A tryptophan, the only one in the chain, sits in a loop at the edge of this site on a bacterial MarR family winged helix-turn-helix transcriptional regulator. The rest of the site is mostly helical, apart from a proline-rich loop. The binder is a nanobody of 113 residues, numbered sequentially along its chain, as is the target. Every structure and every change in binding here is a computed prediction, and nothing is measured at the bench.

Target: MDADGTALPVLMRGAGLAYAAAVRQALAEVGYDDLPRDGAFVLSVIAPPGVPLGTVIERLGISKQAAGALVDKLADRNYLRRVADPWDRRQHRVRLTARGADAAAVIRGAVEQIDAKLVARVGEEYLAHTLATLTTLIADA

Starting nanobody: QVQLVESGGGLVQPGRSLRLSCAASGYDIGYQISAWYRQAPGKQRELVASILSATITAYADSVKGRFTISRDNGKNTVYLQMNSLKPEDTAVYYCNVAVGQYWGQGTQVTVSS

Modelled complex:
Amino acid sequence: MDADGTALPVLMRGAGLAYAAAVRQALAEVGYDDLPRDGAFVLSVIAPPGVPLGTVIERLGISKQAAGALVDKLADRNYLRRVADPWDRRQHRVRLTARGADAAAVIRGAVEQIDAKLVARVGEEYLAHTLATLTTLIADA
Amino acid sequence: QVQLVESGGGLVQPGRSLRLSCAASGYDIGYQISAWYRQAPGKQRELVASILSATITAYADSVKGRFTISRDNGKNTVYLQMNSLKPEDTAVYYCNVAVGQYWGQGTQVTVSS
Repeated sequence: MDADGTALPVLMRGAGLAYAAAVRQALAEVGYDDLPRDGAFVLSVIAPPGVPLGTVIERLGISKQAAGALVDKLADRNYLRRVADPWDRRQHRVRLTARGADAAAVIRGAVEQIDAKLVARVGEEYLAHTLATLTTLIADA
Repeated sequence: QVQLVESGGGLVQPGRSLRLSCAASGYDIGYQISAWYRQAPGKQRELVASILSATITAYADSVKGRFTISRDNGKNTVYLQMNSLKPEDTAVYYCNVAVGQYWGQGTQVTVSS
């Protein structure tokens, strides 16, 4: 057992993979099995009435070009569409289609089920403190 | 354009209560964790409370038992009920939504006799 000195980053990666696996399984069970890698994360970031493309880039931590390609794949598969930002013509917004909104709801349900299982095993307080720690880490970045 | 607008701050006497509101537009807060932070003059910003759901909440030790965070997804608003206010609660209070990327402008809370 050698994760002691960097345990949090390693644990966050493993936790992320566990959530991703459960989300992928839930999506496949209802027929949303054509999402590219990180597609489910993109759909979960987009809230009504849509978000600037820059928000997607920032949340993914990838290049603008890579984010654009991912958005294009999702648009081609009718999960989202690009719309012009009426207040900044250099910016586009991305918004969910009806199919994308349905997929996002499946994703949210899968996450809620994992959270409920965690609460059952470790209690609400431990989960709440974990979330507060991660939230503060991200807010200070 | 995503905007968070805090309200409900003010000057109150110790022992009194205030309720802060953070109304979101351009973003549905039900998709993300919400939090309140505060910053007193000369100090670093600190977490006050965070909420993922009605039953998954966290509080700083200094406010636990006195403050309650809540969220009304239908109104797209997060609240901070602050009871038994003390002079050390004096600070600018900031609303934060969506994993550190959307912040309000802040609302001043001053607790003074």

In the starting model, the binder's CDR1 lies against the loop holding target A47 to V51. Its CDR2 and framework lie along the helix from target E124 to D140, and its CDR3 reaches target T55, E58 and I138. Each variant is built on the template, the best design so far, and compared with it. Edits always name binder positions.

## Variant 1: A35Y

Binder A35, at the end of CDR1, has no steady contact with the target. What A35Y produces is much weaker predicted binding. The variant has no reliable pose, so no new contacts can be read. Target L131, A132 and T135 are nearby, and a tyrosine ring probably needs more room than their helix leaves. The edit is dropped.

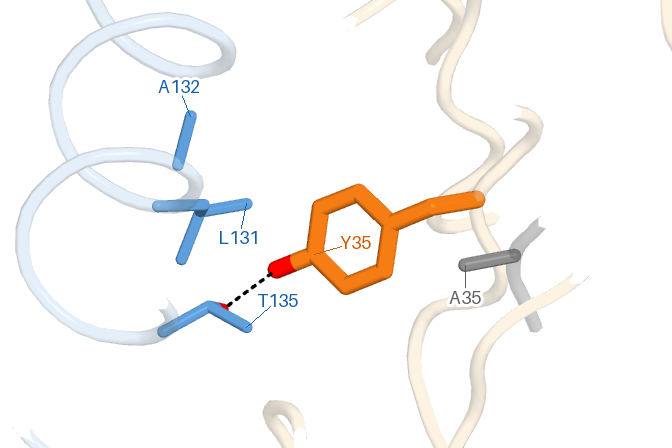
A35Y near target L131, A132 and T135, with the old side chain gray, the new one orange and the target's residues blue. Dashes in these pictures mark polar contacts in a single prediction; the description keeps to bonds found in a majority of the models.

## Variant 2: D28Y, Y31S, S50F, V99L

In CDR1, binder D28 grazes target A47 and P48, while binder Y31 rests on both and on target R108. Binder S50 in CDR2 brushes target A132, and binder V99 in CDR3 lies against target I138. With these four edits, predicted binding falls steeply, and the model finds no convincing placement. Losing the ring at 31 could remove useful packing, and the larger side chains could crowd the interface, but the effects cannot be separated. None is kept.

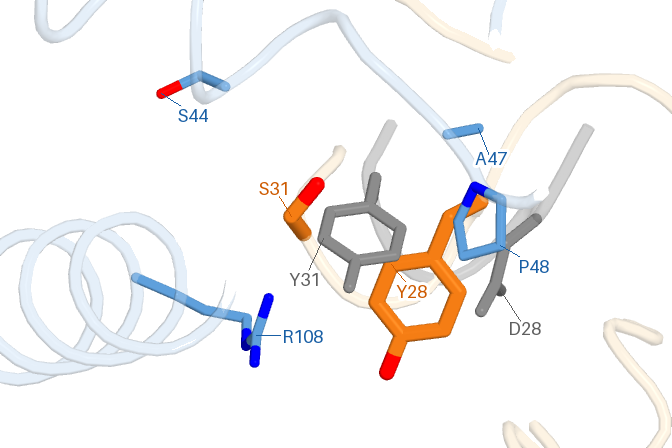
Y31S and D28Y, with target S44, A47, P48 and R108.

## Variant 3: G26S, Y27W, I56L, G100R

Binder G26 lightly touches target P49, G50 and R93, and its neighbor Y27 packs against target A47 and V51. Binder I56 sits on target E124 and A128, and binder G100 just reaches target A139. With all four edits in place, the target is predicted to be engaged less well than by the template. The pose is uncertain, so contacts offer no explanation. Two flexible glycines and two packing residues change at once, and any could matter. The template stands.

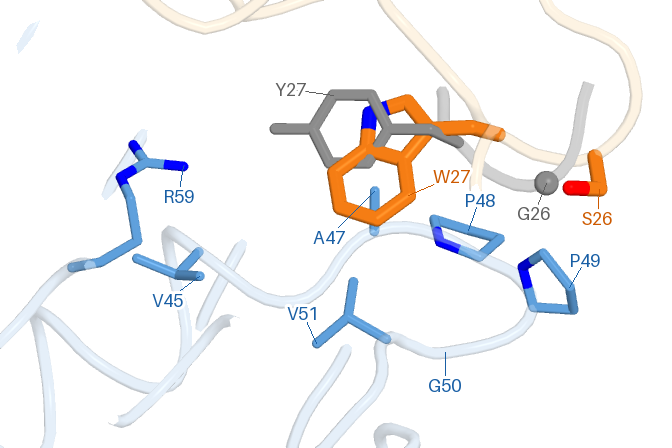
Y27W and G26S laid onto the template's pose, beside target V45, the A47 to V51 loop and R59.

## Variant 4: Y27S

This edit changes only binder Y27, whose ring lies on target A47 and V51. What Y27S produces is a large loss of predicted binding, with no dependable pose. Serine keeps a hydroxyl but has neither the reach nor the broad face of tyrosine. The likely lesson is that this nonpolar patch needs a substantial side chain to cover it. Y27 stays.

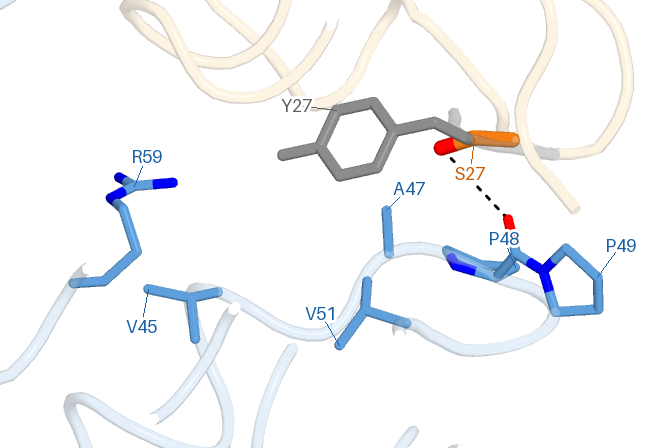
Y27S among target V45, A47, P48, P49, V51 and R59.

## Variant 5: G26Y

Binder G26, which skims target P49, G50 and R93, gains an aromatic side chain. Predicted binding goes down with G26Y, and the complex cannot be placed with confidence. Glycine allows backbone shapes that tyrosine disfavors, which might matter in the loop as it stands, but there are no contacts to support that reading. The template is unchanged.

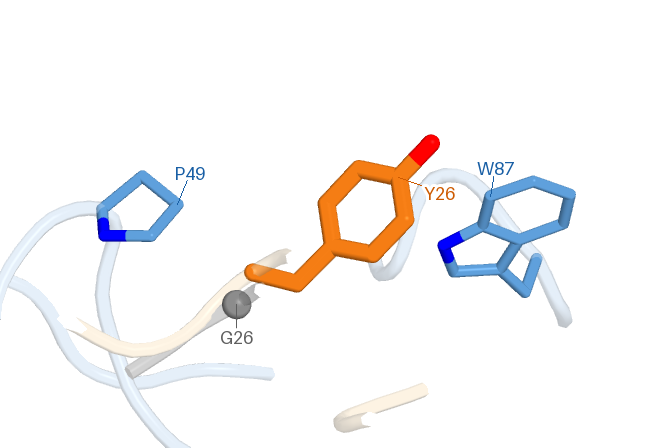
G26Y beside target P49 and W87.

## Variant 6: G26Y, T57I, G100L, Q101P

G26Y now comes with three other edits. Binder G26 has only its light touch on target P49, G50 and R93. Binder T57 grazes target A128, binder G100 grazes target A139, and binder Q101 both packs against and hydrogen-bonds to target E58. With this set in place, the target is predicted to be engaged better than by the template.

Binder Y26 packs on target W87, and its backbone hydrogen-bonds to target R93. Binder I57 still only grazes target A128, and binder P101 keeps the packing on target E58 without the hydrogen bond. The backbones of binder L100 and V99 both bond to target R59, and binder Y27 bonds to the backbone of target V45. Binder V99 leaves target I138, and binder R45 loses its bond to the backbone of target A139.

Leucine and proline both restrict the backbone more than the residues they replace, so they may hold CDR3 toward target R59. No single edit can take the credit, and since G26Y alone lowers predicted binding, its effect seems to depend on its company. All four edits enter the template.

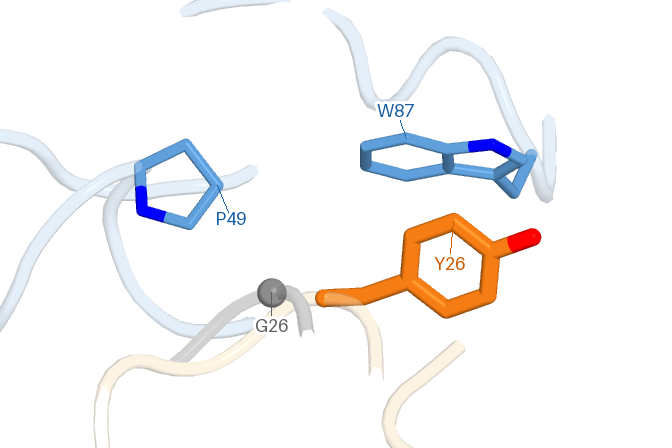
G26Y in this variant, with target P49 and W87.

## Variant 7: Y27F, I56F, V99A

Binder Y27 covers target A47 and V51 and bonds to the backbone of target V45. Binder I56 packs on target E124, L127 and A128. Binder V99 touches target V45 and makes a backbone bond to target R59. What these edits produce is far weaker predicted binding.

The pose shifts. Binder F27 moves to target T55 and R59, binder F56 to target L127 and L131, and binder A99 to target I138. New contacts form, including a bond from binder Q32 to target R59, but the bonds from binder Y26, D28 and Y37 to target R93, P48 and T136, respectively, are lost. Phenylalanine lacks the hydroxyl that may position Y27, though the other two edits could equally drive the shift. All three are discarded.

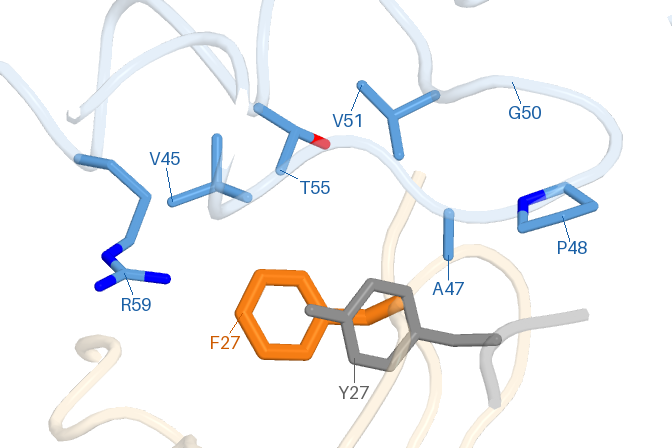
Y27F, with target V45, A47, P48, G50, V51, T55 and R59.

## Variant 8: Y26G, G30S, Q32P, A98G

Binder Y26 contacts target W87 and R93, and binder G30 has no steady partner. Binder Q32 brushes target S44 and V45, and binder A98 rests on target T135. With these edits, predicted binding declines.

None of the four new residues holds a steady contact, and the binder moves. It picks up packing on target L127, A128 and A132, but binder Y27 lets go of target V45 and V51, and binder Y37 loses its bond to target T136. Removing the ring at 26 or forcing a proline into CDR1 could each unsettle that loop. The template stays as it is.

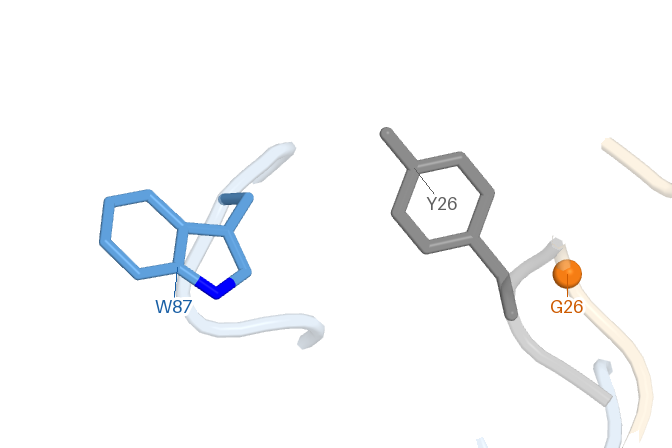
Y26G next to target W87.

## Variant 9: L100Q

Binder L100 hydrogen-bonds through its backbone to target R59. With L100Q in place, the target is expected to be held less well than by the template. Binder Q100 bonds to and packs on target R59, yet hydrogen bonds vanish elsewhere: binder Y27 to target V45, binder D28 to target P48, and binder Y37 to target T136. Leucine's nonpolar bulk probably suits the space near target V45 better than an amide does. A good local contact can coincide with a poorer overall fit. L100 is retained.

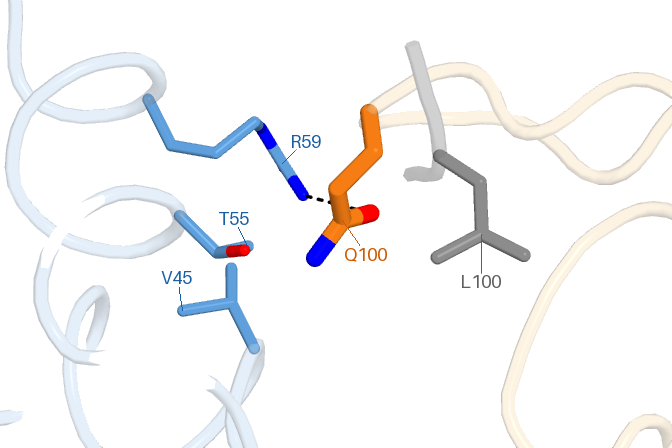
L100Q with target V45, T55 and R59.

## Variant 10: T55G, A98F, P101D

Binder T55 lightly contacts target E124, binder A98 packs on target T135, and binder P101 packs on target E58. What this trio produces is a large drop in predicted binding, and no trustworthy pose emerges. Phenylalanine may be too big beside target T135, and aspartate would bring a negative charge toward that of target E58. Neither idea is tested alone, and the edits are set aside.

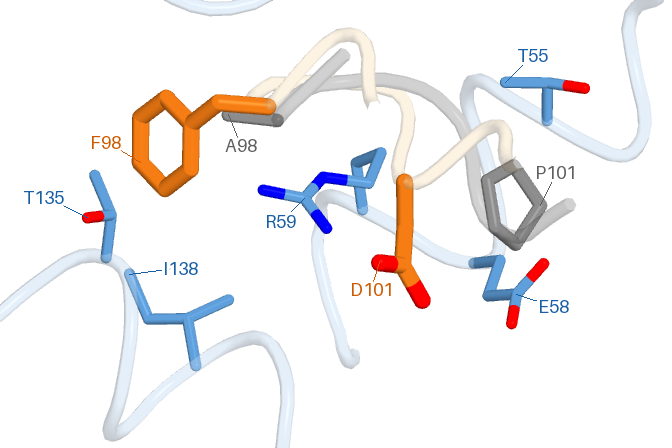
A98F and P101D, with target T55, E58, R59, T135 and I138.

## Variant 11: A58G

The methyl group of binder A58, in CDR2, sits against target A128. Predicted binding goes down with A58G. The glycine only skims target A128 and L131. Binder S50 gains packing on target L131, but binder I56 leaves target E124, and binder Y37 loses both its packing and its bond at target T136. The methyl probably acts as a spacer that sets how the binder lies along the helix. A58 stays.

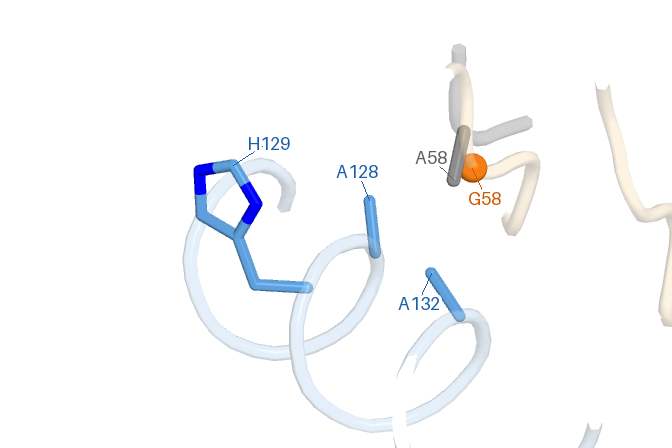
A58G facing target A128, H129 and A132.

## Variant 12: V99Y

Binder V99 packs on target V45, and its backbone bonds to target R59. With V99Y in place, the modelled hold on the target is weaker than the template's. The tyrosine lies on target I138 instead. Binder I56 gains target D115 and L131, and binder A58 also reaches target L131, while binder Y27 loses its bond to target V45 and binder Y37 leaves target T136. The ring seems unable to sit where valine does, and the binder apparently adjusts around it. The edit is not kept.

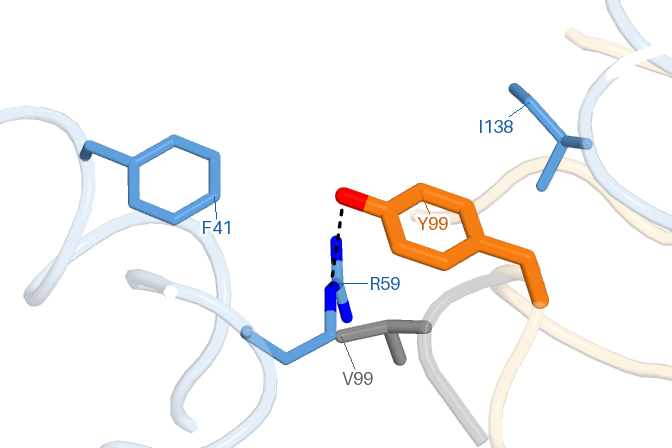
V99Y, with the template laid onto the variant's pose and target F41, R59 and I138 drawn.

## Variant 13: D28E

Binder D28 shares a backbone-to-backbone hydrogen bond with target P48. What D28E produces is tighter predicted binding. Binder E28 keeps that bond and also packs against the proline. The charge is the same and no salt bridge appears, so the extra methylene is the likely source of the gain, letting the side chain reach the nonpolar ring. D28E joins the template.

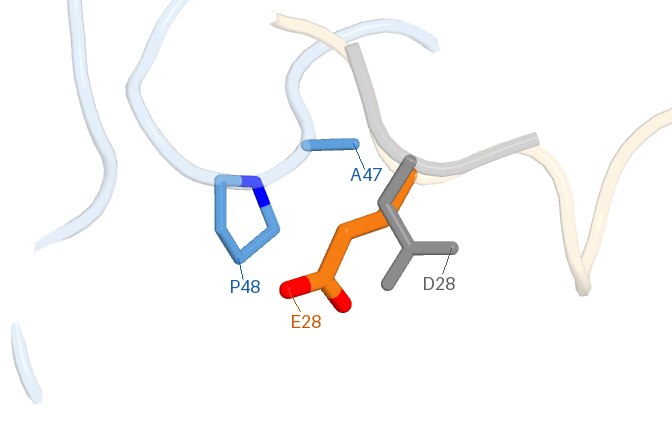
D28E beside target A47 and P48.

## Variant 14: Y31E, T55Y, A98T, L100D

Binder Y31 lies on target R108, and binder L100 makes its backbone bond to target R59. Binder T55 and A98 lightly touch target E124 and T135, respectively. With these four edits, predicted binding drops sharply, and the model settles on no clear pose. Acids near two arginines might look complementary, but they replace largely nonpolar side chains and are costly to strip of water. The added bulk at 55 and 98 may also count. None is carried forward.

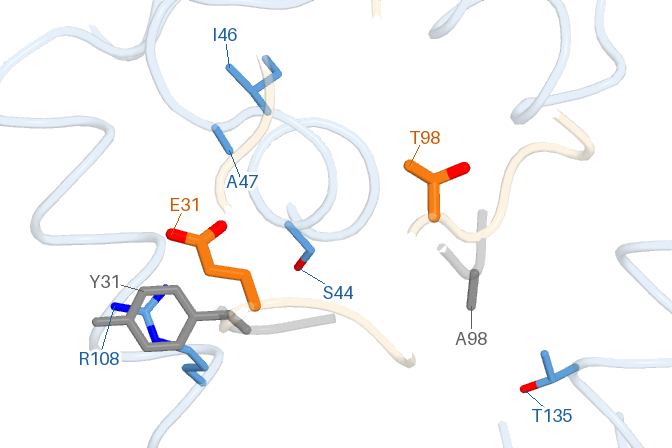
Y31E and A98T laid onto the template's pose, with target S44, I46, A47, R108 and T135.

## Variant 15: G30S, Q32R, A98G

Binder G30 has no steady contact, binder Q32 bonds to the backbone of target S44, and binder A98 grazes target T135. With these edits in place, the target is predicted to be engaged more tightly than by the template.

Binder R32 packs on target A47, while binder S30 and G98 make no steady contact. Binder L100 now packs on target V45 and V51, and binder Q1 on target W87. Binder Y27 gives up its bond to target V45, binder P101 its packing on target E58, and binder Y102 its bond to target T55.

G30S and A98G also appear in variant 8, which fares worse, but that variant differs at 26, 28 and 32, so Q32R is not isolated. Arginine's long stem may suit target A47, and glycine at 98 may let CDR3 settle closer. All three edits are kept.

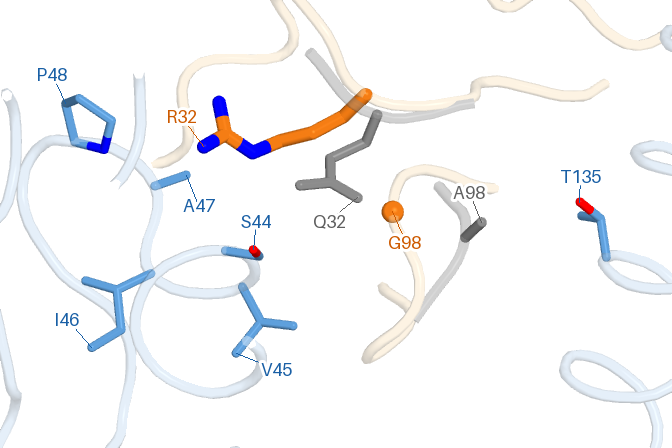
Q32R and A98G, with target S44 to P48 and T135.

## What this target wants

Variant 15 is the best design overall. It carries G26Y, D28E, G30S, Q32R, T57I, A98G, G100L and Q101P. Its modelled interface is confident, and its predicted binding is far better than that of the starting nanobody.

Final nanobody: QVQLVESGGGLVQPGRSLRLSCAASYYEISYRISAWYRQAPGKQRELVASILSATIIAYADSVKGRFTISRDNGKNTVYLQMNSLKPEDTAVYYCNVGVLPYWGQGTQVTVSS

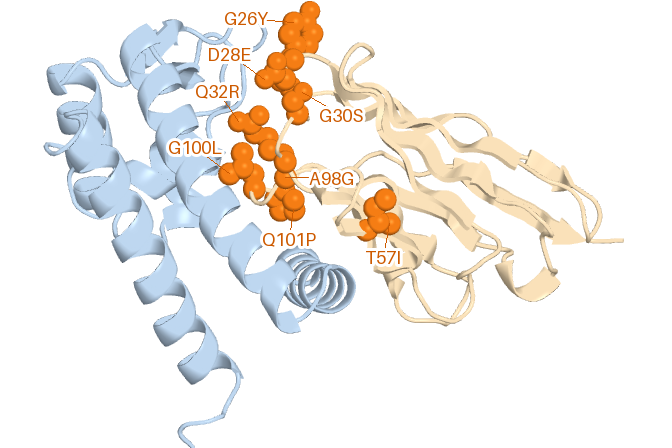
The whole final complex, with the target pale blue, the binder pale orange and the side chains that differ from the start as orange spheres.

Around the target's proline-rich loop, the predictions favor side chains with enough length to pack: binder Y27 on target A47 and V51, binder E28 on target P48, and binder R32 on target A47. Nearby, binder Y31 covers target R108. In CDR3 they favor a compact valine at 99 and a nonpolar leucine at 100, which packs on target V45, V51, T55 and R59 and bonds to R59 through its backbone. Target W87 ends up against binder Q1, and the value of binder Y26 remains uncertain.

Along the target helix, the predictions favor close, mostly nonpolar packing. Binder I33 and L52 meet target L131, binder L47 meets target A132, and binder W103 meets target A139. Binder I56 covers target E124, L127 and A128, and binder A58 fits against target A128 and H129. Polar support comes from a salt bridge between binder K64 and target E125, and from the hydrogen bond between binder Y37 and target T136. That bond is lost in every weaker variant that has a readable pose.

Single edits argue against tyrosine at binder positions 35 and 99, serine at 27, glycine at 58 and glutamine at 100. Combined edits suggest, less firmly, avoiding bulk at 98 and acids at 31, 100 and 101. Overall, the predictions favor added packing that leaves the binder seated on both the loop and the helix.